The target is holo-[acyl-carrier-protein] synthase from unclassified candidate division Zixibacteria.

Target sequence: MAKAKNSIGIDLVEVSKIQASHKRFGRRFLAKVLTKGEMAYCRRKRNFYQSISVRFAAKEAFKKALSIYWAKSISWQEVEVTVNKNKVPELKLSPRLRRILGNKQIALSLSHTENFAVAVVLISSIHNS

Starting binder: SYAKDVKKMAKALVRAVEKAGRKELLEEVFDPFFRLLKRKGLKRLLREAKKEWKRIKKRLRRR

Predicted starting complex, target first:
Amino acid sequence: MAKAKNSIGIDLVEVSKIQASHKRFGRRFLAKVLTKGEMAYCRRKRNFYQSISVRFAAKEAFKKALSIYWAKSISWQEVEVTVNKNKVPELKLSPRLRRILGNKQIALSLSHTENFAVAVVLISSIHNS
Amino acid sequence: SYAKDVKKMAKALVRAVEKAGRKELLEEVFDPFFRLLKRKGLKRLLREAKKEWKRIKKRLRRR
């Protein structure tokens, strides 16, 4: 395809639902959704459940944005939210997912309030002119 | 309040297009956000989100 192509994924999560899932399923829920690095990061945060919720939303938003390029399932562990030295969140992908997307750019933005977490993922092609 | 929540969430949408260098896609990010709120039955958030989008559009038309 010669034209620039964009895909947008958005997800919103109610923090109370994440809390309820953790209460019901225990550590298995958190281990399913979060990488070890993400768990270590979230344990250091005062807003523990908001930090988990926004990572859940980020992975759901990424899956939605990915769907126009790859319709098959992906593992929660193949997608990791990292925070760089400037406290900017980024997505780290498994080698498999990076190969699927090639050189496409991925923009991630996260926000939470007391009760909600939102994530936006924009996957776009680099425009060569 | 829902208005405060919406302002924070709208900032995340704006940041996404800014990080991508694709400000022209701003409406294309807000449309699926509205659909998501509607699908989840979050009517009060949806009303506030549409108000905030109107304010953002007004700012963009001013130069």

All structures and outcomes here are a model's predictions, and none was measured.

## Candidate 1

D5→E and L25→E changed the binder where its first helix touched target T113 and its second touched target N6. The variant was predicted to behave as a badly compromised binder beside the incumbent, the best design so far. The model could not place it reliably, leaving the cause unclear.

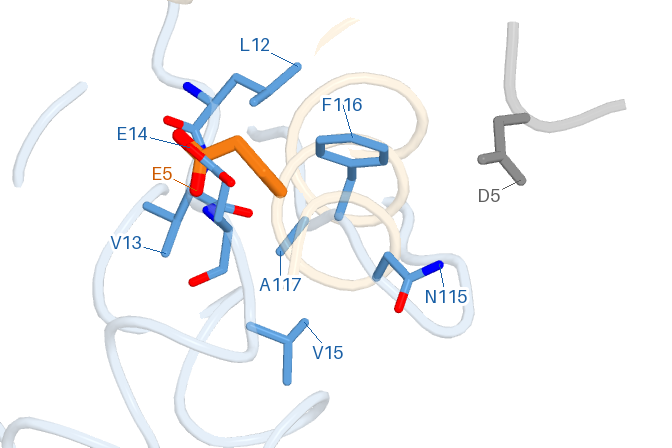
D5→E laid onto the earlier design's pose near target E14, N115 and F116, with the old side chain gray, the new one orange and target residues blue. The close-ups each come from a single predicted structure, whose polar contacts are dashed; the text follows the consensus of the predictions, so the two can differ.

## Candidate 2

D5→E came alone, lengthening the acid beside target T113. Swapping it in left a weaker predicted binder. E5 hydrogen-bonded to target T113 and N115 and touched F116, so its contacts did not explain the loss. The milder decline suggested that L25→E had added to the previous one.

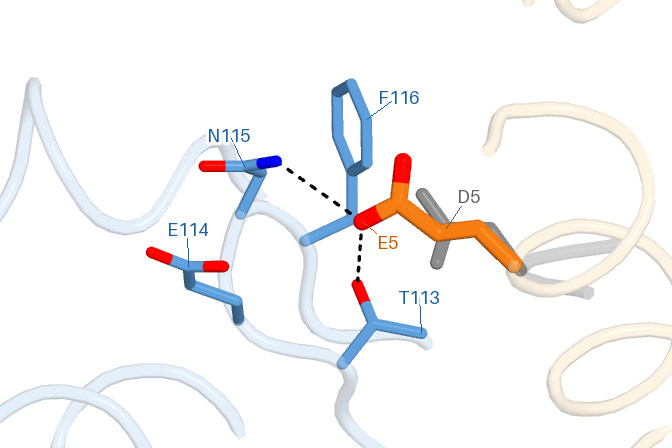
D5→E with target T113, E114, N115 and F116.

## Candidate 3

F33→Y altered a ring resting on target I10, and L42→W enlarged a loop residue against target F116. In the computational screen, the pair weakened binding. W42 reached target L12, E14 and F116, but Y33 only grazed I10 and L12, and binder K40 stopped packing against L12. The larger side chains may have disturbed a close fit, though neither was tested alone.

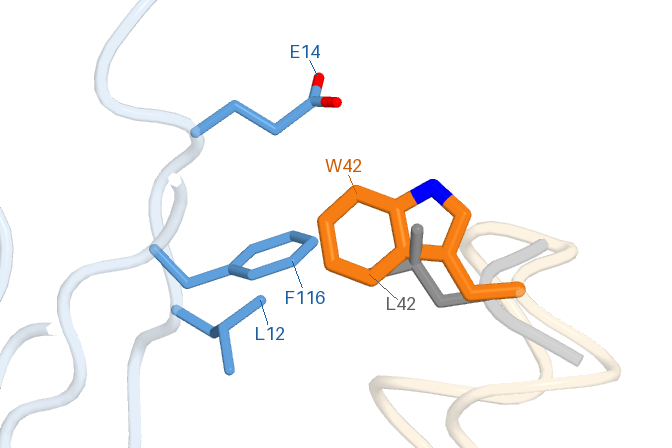
L42→W with target L12, E14 and F116.

## Candidate 4

L36→P replaced a second-helix leucine that lay across target I10, D11 and L12. What it did in the model was sharply reduce binding. No reliable pose emerged. Proline lacks the backbone NH that a helix needs, so it probably distorted the helix while also removing a hydrophobic contact.

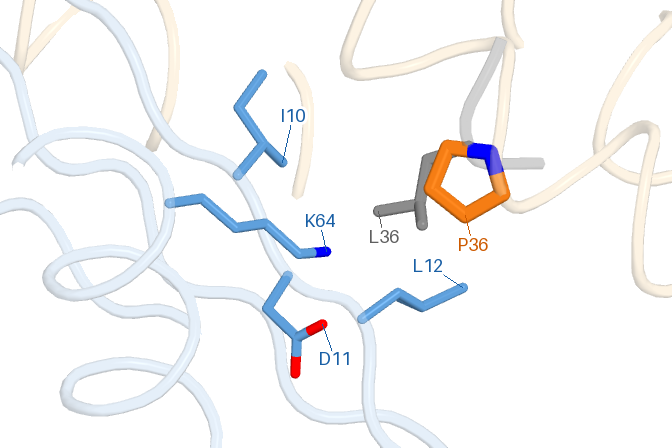
L36→P with target I10, D11, L12 and K64.

## Candidate 5

R15→E reversed the charge of a first-helix residue that hydrogen-bonded to the backbone of target L110. Predicted engagement of the target persisted about unchanged, and the incumbent stayed. E15 bonded to target S109 instead, perhaps trading one polar contact for a comparable one.

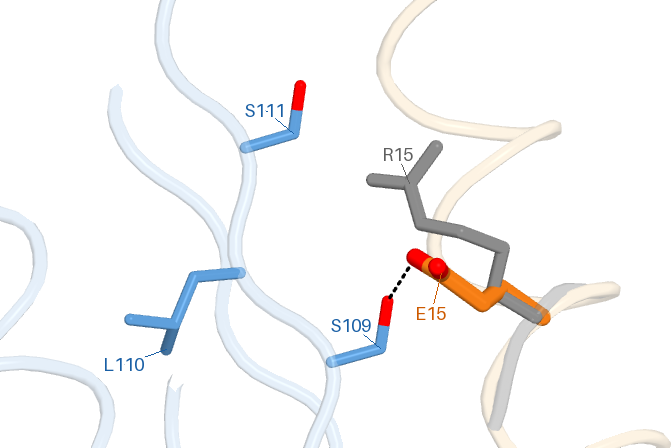
R15→E with target S109, L110 and S111.

## Candidate 6

A16→K replaced a small side chain against target V120, while R22→K shortened a loop residue hydrogen-bonded to target N6. The variant behaved as a much poorer binder in the model. It had no dependable pose. Forcing a long, charged lysine against a hydrophobic strand was a plausible cause, although R22→K could have contributed.

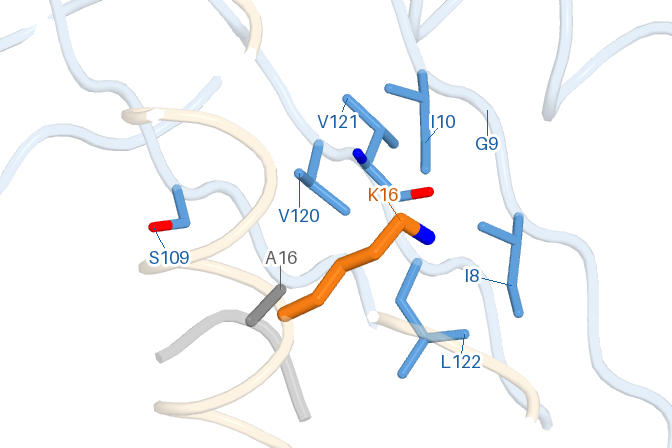
A16→K laid onto the earlier design's pose near target I8, I10, V120 and L122.

## Candidate 7

K40→L changed a second-helix lysine that both leaned on target L12 and hydrogen-bonded to its backbone. The swap left a far weaker predicted binder. L40 still touched target L12 but could not form the hydrogen bond. That loss may have mattered, as may the shorter, branched shape of leucine.

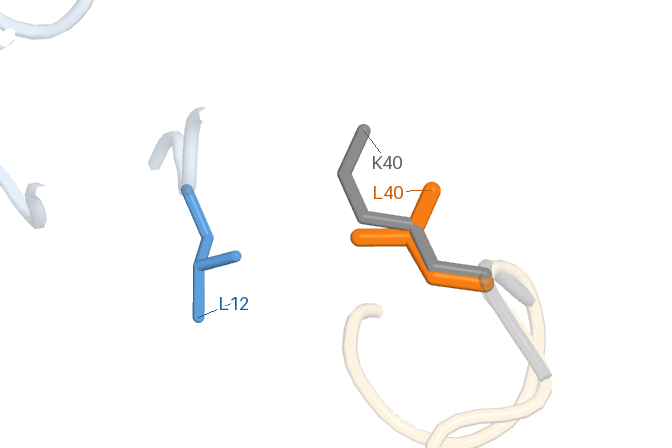
K40→L with target L12.

## Candidate 8

A16→Y and K19→F put rings on the first helix, where A16 met target V120 and K19 bonded to the backbone of target P89 and L108. The screen predicted much weaker binding. Y16 spread across target A107, S109 and V120 through L122, but F19 found no stable partner, and binder R22 and L25 both lost target N6. The bulky tyrosine may have wedged this end of the binder away.

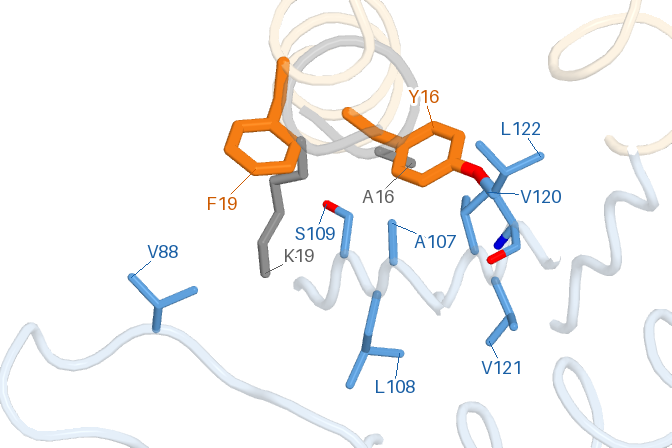
A16→Y and K19→F with target V88, A107, L108, S109, V120 and L122.

## Candidate 9

L25→F and L37→N changed second-helix leucines, the first touching target N6 and the second only brushing target L12. Together they cut predicted binding steeply. The model found no convincing pose, so the cause stayed uncertain. Asparagine favors helices less than leucine does, and the new ring may also have fitted poorly.

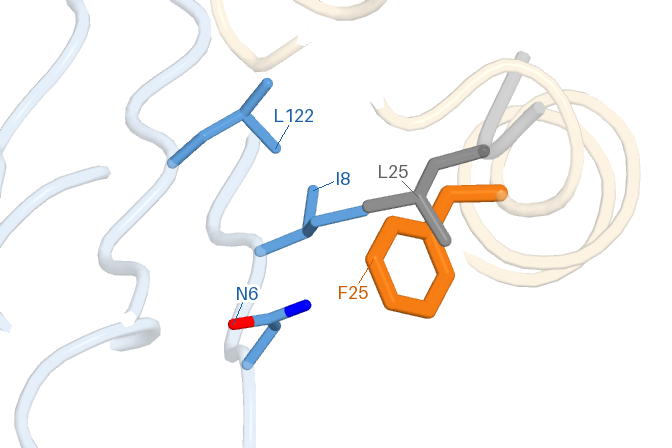
L25→F with target N6, I8 and L122.

## Candidate 10

L42→V shortened the loop residue resting on target F116. Modelled engagement of the target waned markedly. V42 made no lasting target contact, suggesting that this position needed more reach than valine offers.

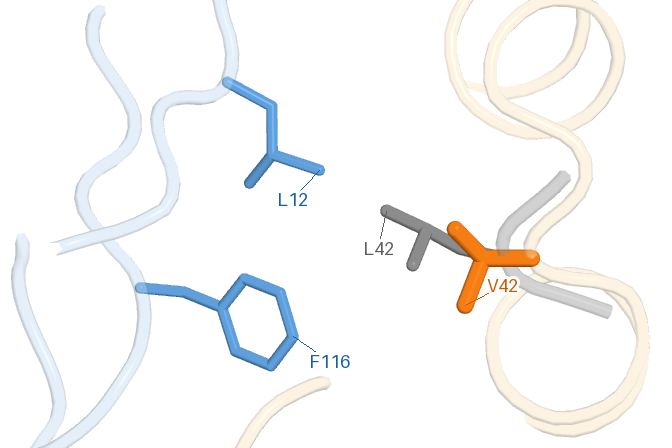
L42→V with target L12 and F116.

## Candidate 11

M9→F replaced a first-helix methionine nestled against target L12 and V118. The variant was predicted to behave as an improved binder and became the incumbent. F9 kept those contacts and added target T113 and F116. A broad, rigid ring probably filled this largely hydrophobic patch better than flexible methionine had.

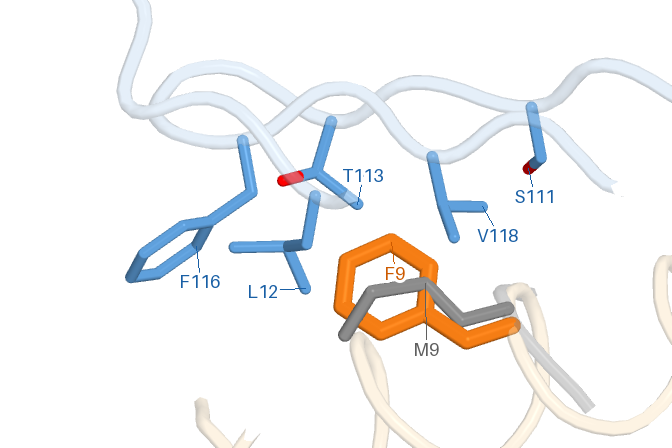
M9→F with target L12, S111, T113, F116 and V118.

## Candidate 12

E28→Y and L36→F were added to the F9 incumbent, in which E28 skimmed target I8 and L36 covered target I10, D11 and L12. Swapping them in left a much weaker predicted binder. Y28 still hardly reached I8, while F36 and binder P32 both lost target I10. The ring at 36 may have been too bulky to let the helix settle on that strand.

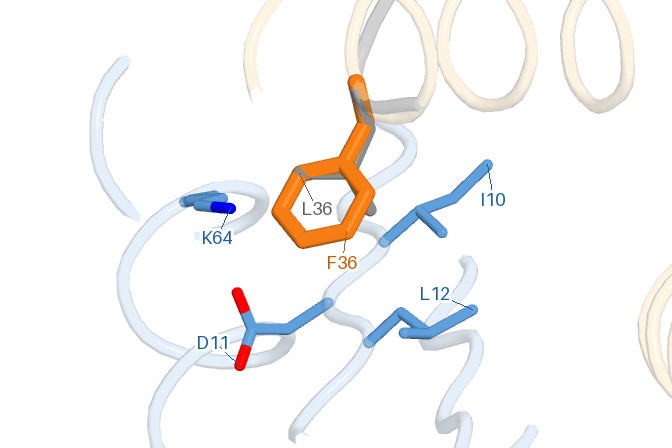
L36→F with target I10, D11, L12 and K64.

## Candidate 13

D5→E returned, now alongside F9, at the position touching target T113. The screen again predicted weaker binding. E5 hydrogen-bonded to target T113 and touched F116. Once more the contacts offered no explanation, but the shorter aspartate was preferred in both backgrounds.

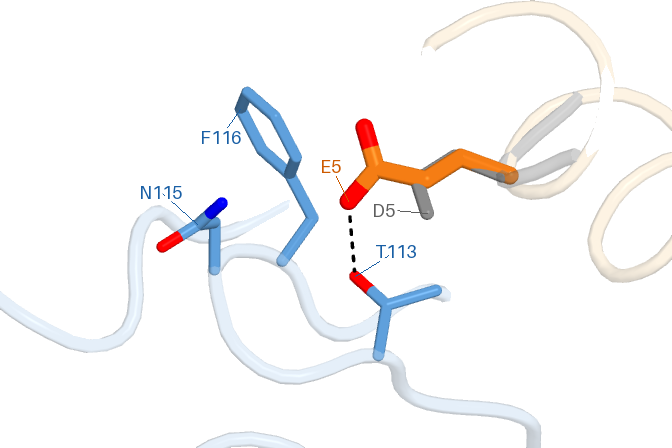
D5→E with target T113, N115 and F116.

## Candidate 14

P32→T replaced a second-helix proline against target I10, and L42→Q made the loop residue beside target F116 polar. What the pair did was boost predicted binding, and both mutations joined F9 in the new incumbent.

T32 touched target I8 as well as I10, and Q42 reached L12 as well as F116. Elsewhere, binder D5 gained a hydrogen bond to target T113, F9 reached S111, and A16 met L122 as L25 left it. Removing proline may have relaxed the helix, while glutamine had the reach that valine lacked. Neither was tested alone, so the credit belonged to the pair.

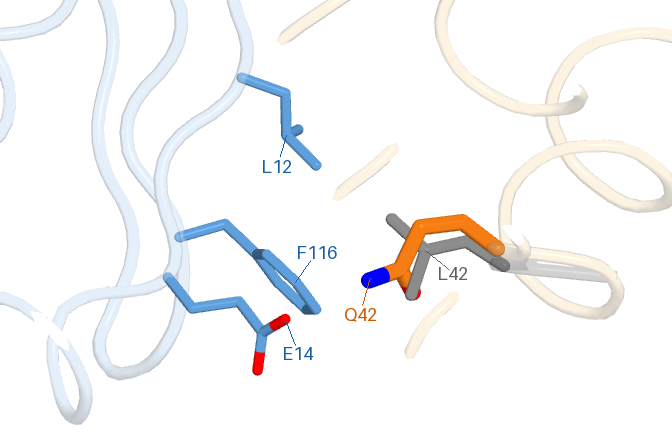
L42→Q with target L12, E14 and F116.

## Candidate 15

K40→M replaced a lysine that now formed a salt bridge with target D11 in addition to its L12 contacts. L45→Y changed a third-helix residue against target F116. Predicted engagement held about level, so the incumbent stayed.

M40 kept only the packing against target L12, and Y45 stayed on F116. The polar contacts of K40 were thus apparently dispensable here. Long, unbranched methionine may mimic lysine better than leucine did, though the changed background and Y45 clouded that comparison.

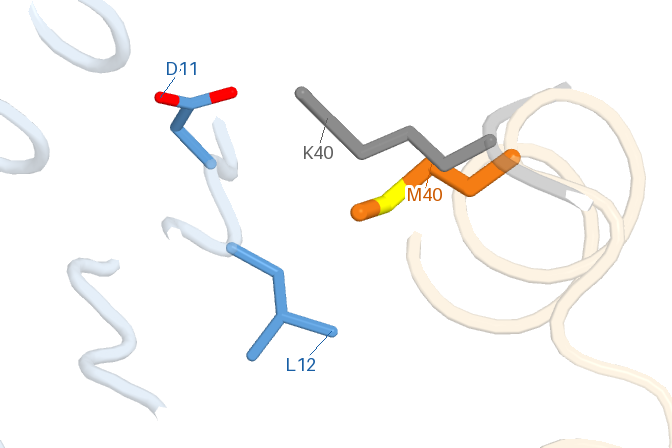
K40→M with target D11 and L12.

## Candidate 16

K19→Y and R22→S replaced residues that hydrogen-bonded to the target's L108 backbone and N6, respectively. The variant behaved as the incumbent's near equal in the model and was not kept. Y19 leaned on target V88, while S22 had no persistent contact. Those hydrogen bonds may have been worth little, which pointed to position 16 as the likelier trouble in candidates 6 and 8.

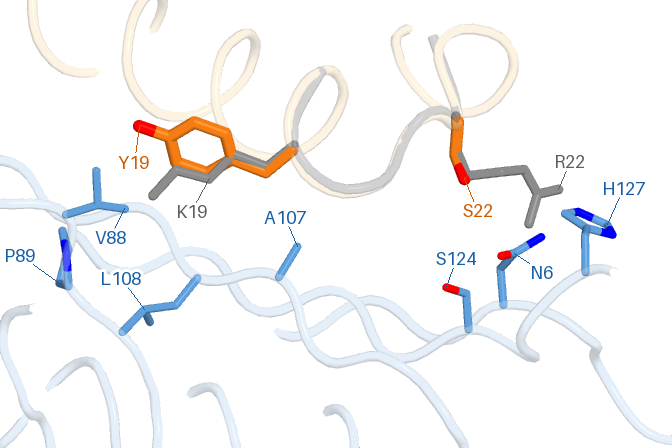
K19→Y and R22→S with target N6, V88, P89 and L108.

## Candidate 17

A12→T enlarged a first-helix residue with a backbone hydrogen bond to target S109, and K19→M changed the lysine bonded to target L108. The swaps left a predicted binder of about equal strength, and the incumbent remained. T12 kept its backbone bond, added one to target S111 and nestled against S109, L110 and V118. M19 only brushed the target, and binder F9 lost target S111, so gains and losses may have cancelled.

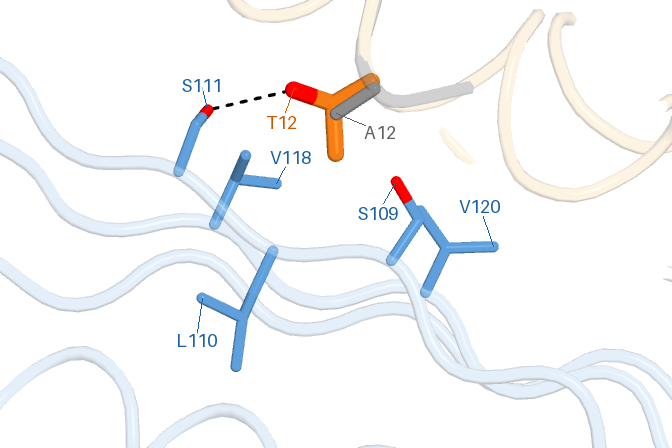
A12→T with target S109, L110, S111, V118 and V120.

## Candidate 18

A20→G removed a methyl group against target L122, and L45→I reshaped the side chain on target F116. The screen predicted essentially unchanged binding, and neither mutation was kept. G20 made only glancing contact with target Q105 and A107, while I45 still met F116. The methyl probably contributed little, and isoleucine seemed an adequate hydrophobic substitute.

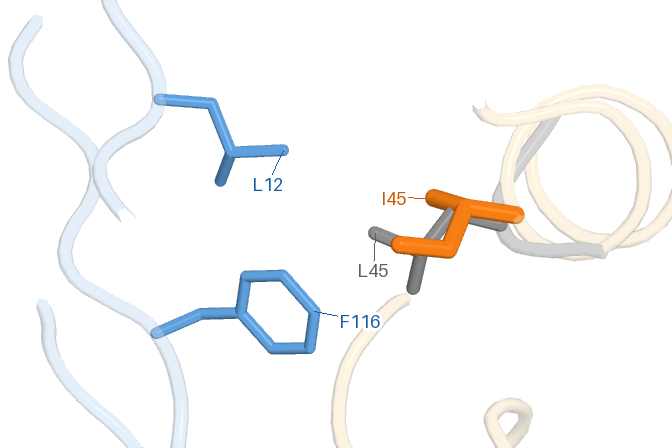
L45→I with target L12 and F116.

## Candidate 19

K8→T shortened a first-helix lysine that by now only skimmed target S111, H112 and T113. It came with L45→Y, again beside target F116. The pair left predicted binding much as it was, and the incumbent stood. T8 settled against target T113 and Y45 kept F116, while binder D5 lost its hydrogen bond to T113 and binder K40 its salt bridge to D11. These polar contacts again appeared negotiable.

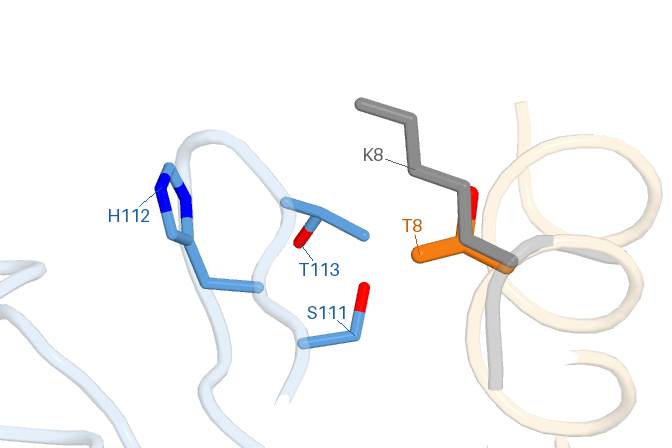
K8→T with target S111, H112 and T113.

## What the target wants

The best design was candidate 14, carrying M9→F, P32→T and L42→Q. It was predicted to bind far better than the start, with a confidently modelled interface.

Final binder: SYAKDVKKFAKALVRAVEKAGRKELLEEVFDTFFRLLKRKGQKRLLREAKKEWKRIKKRLRRR

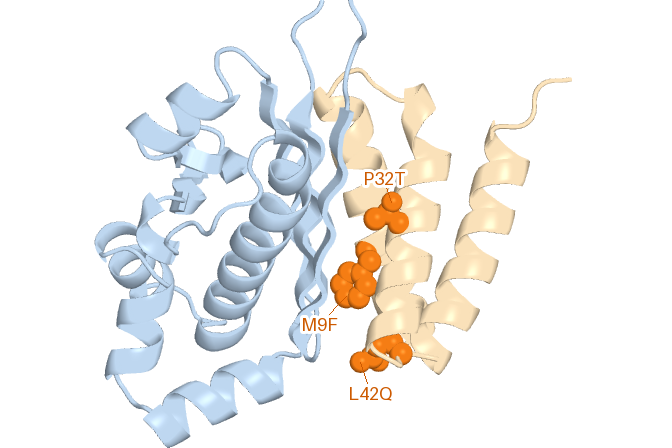
The final complex, with the target pale blue, the binder pale orange and side chains that differ from the start as orange spheres.

The predictions favored close coverage of the target's hydrophobic strand residues. On the binder's first helix, that meant phenylalanine at 9 against target L12, F116 and V118, the one mutation that helped on its own. Binder L13 and a small A16 covered target V120, and aspartate beat glutamate at binder position 5.

On the second helix, the favored set was binder V29, T32, F33 and L36 along target I8, I10 and L12, with L25 retained beside target N6. Binder position 40 appeared to need a long, unbranched side chain. Position 42 needed enough reach to meet target F116, and glutamine served well together with T32. Position 45 accepted leucine, isoleucine or tyrosine, while 8, 12, 15, 19, 20 and 22 each tolerated a substitution.

The predictions argued against proline at binder position 36, leucine at 40 and valine at 42. Bulk at 16 or 36, replacing L25, and the Y33 and W42 pair also looked unfavorable, though these appeared only in combinations. Extra contacts alone did not reliably improve predicted binding, and several hydrogen bonds were lost at little apparent cost.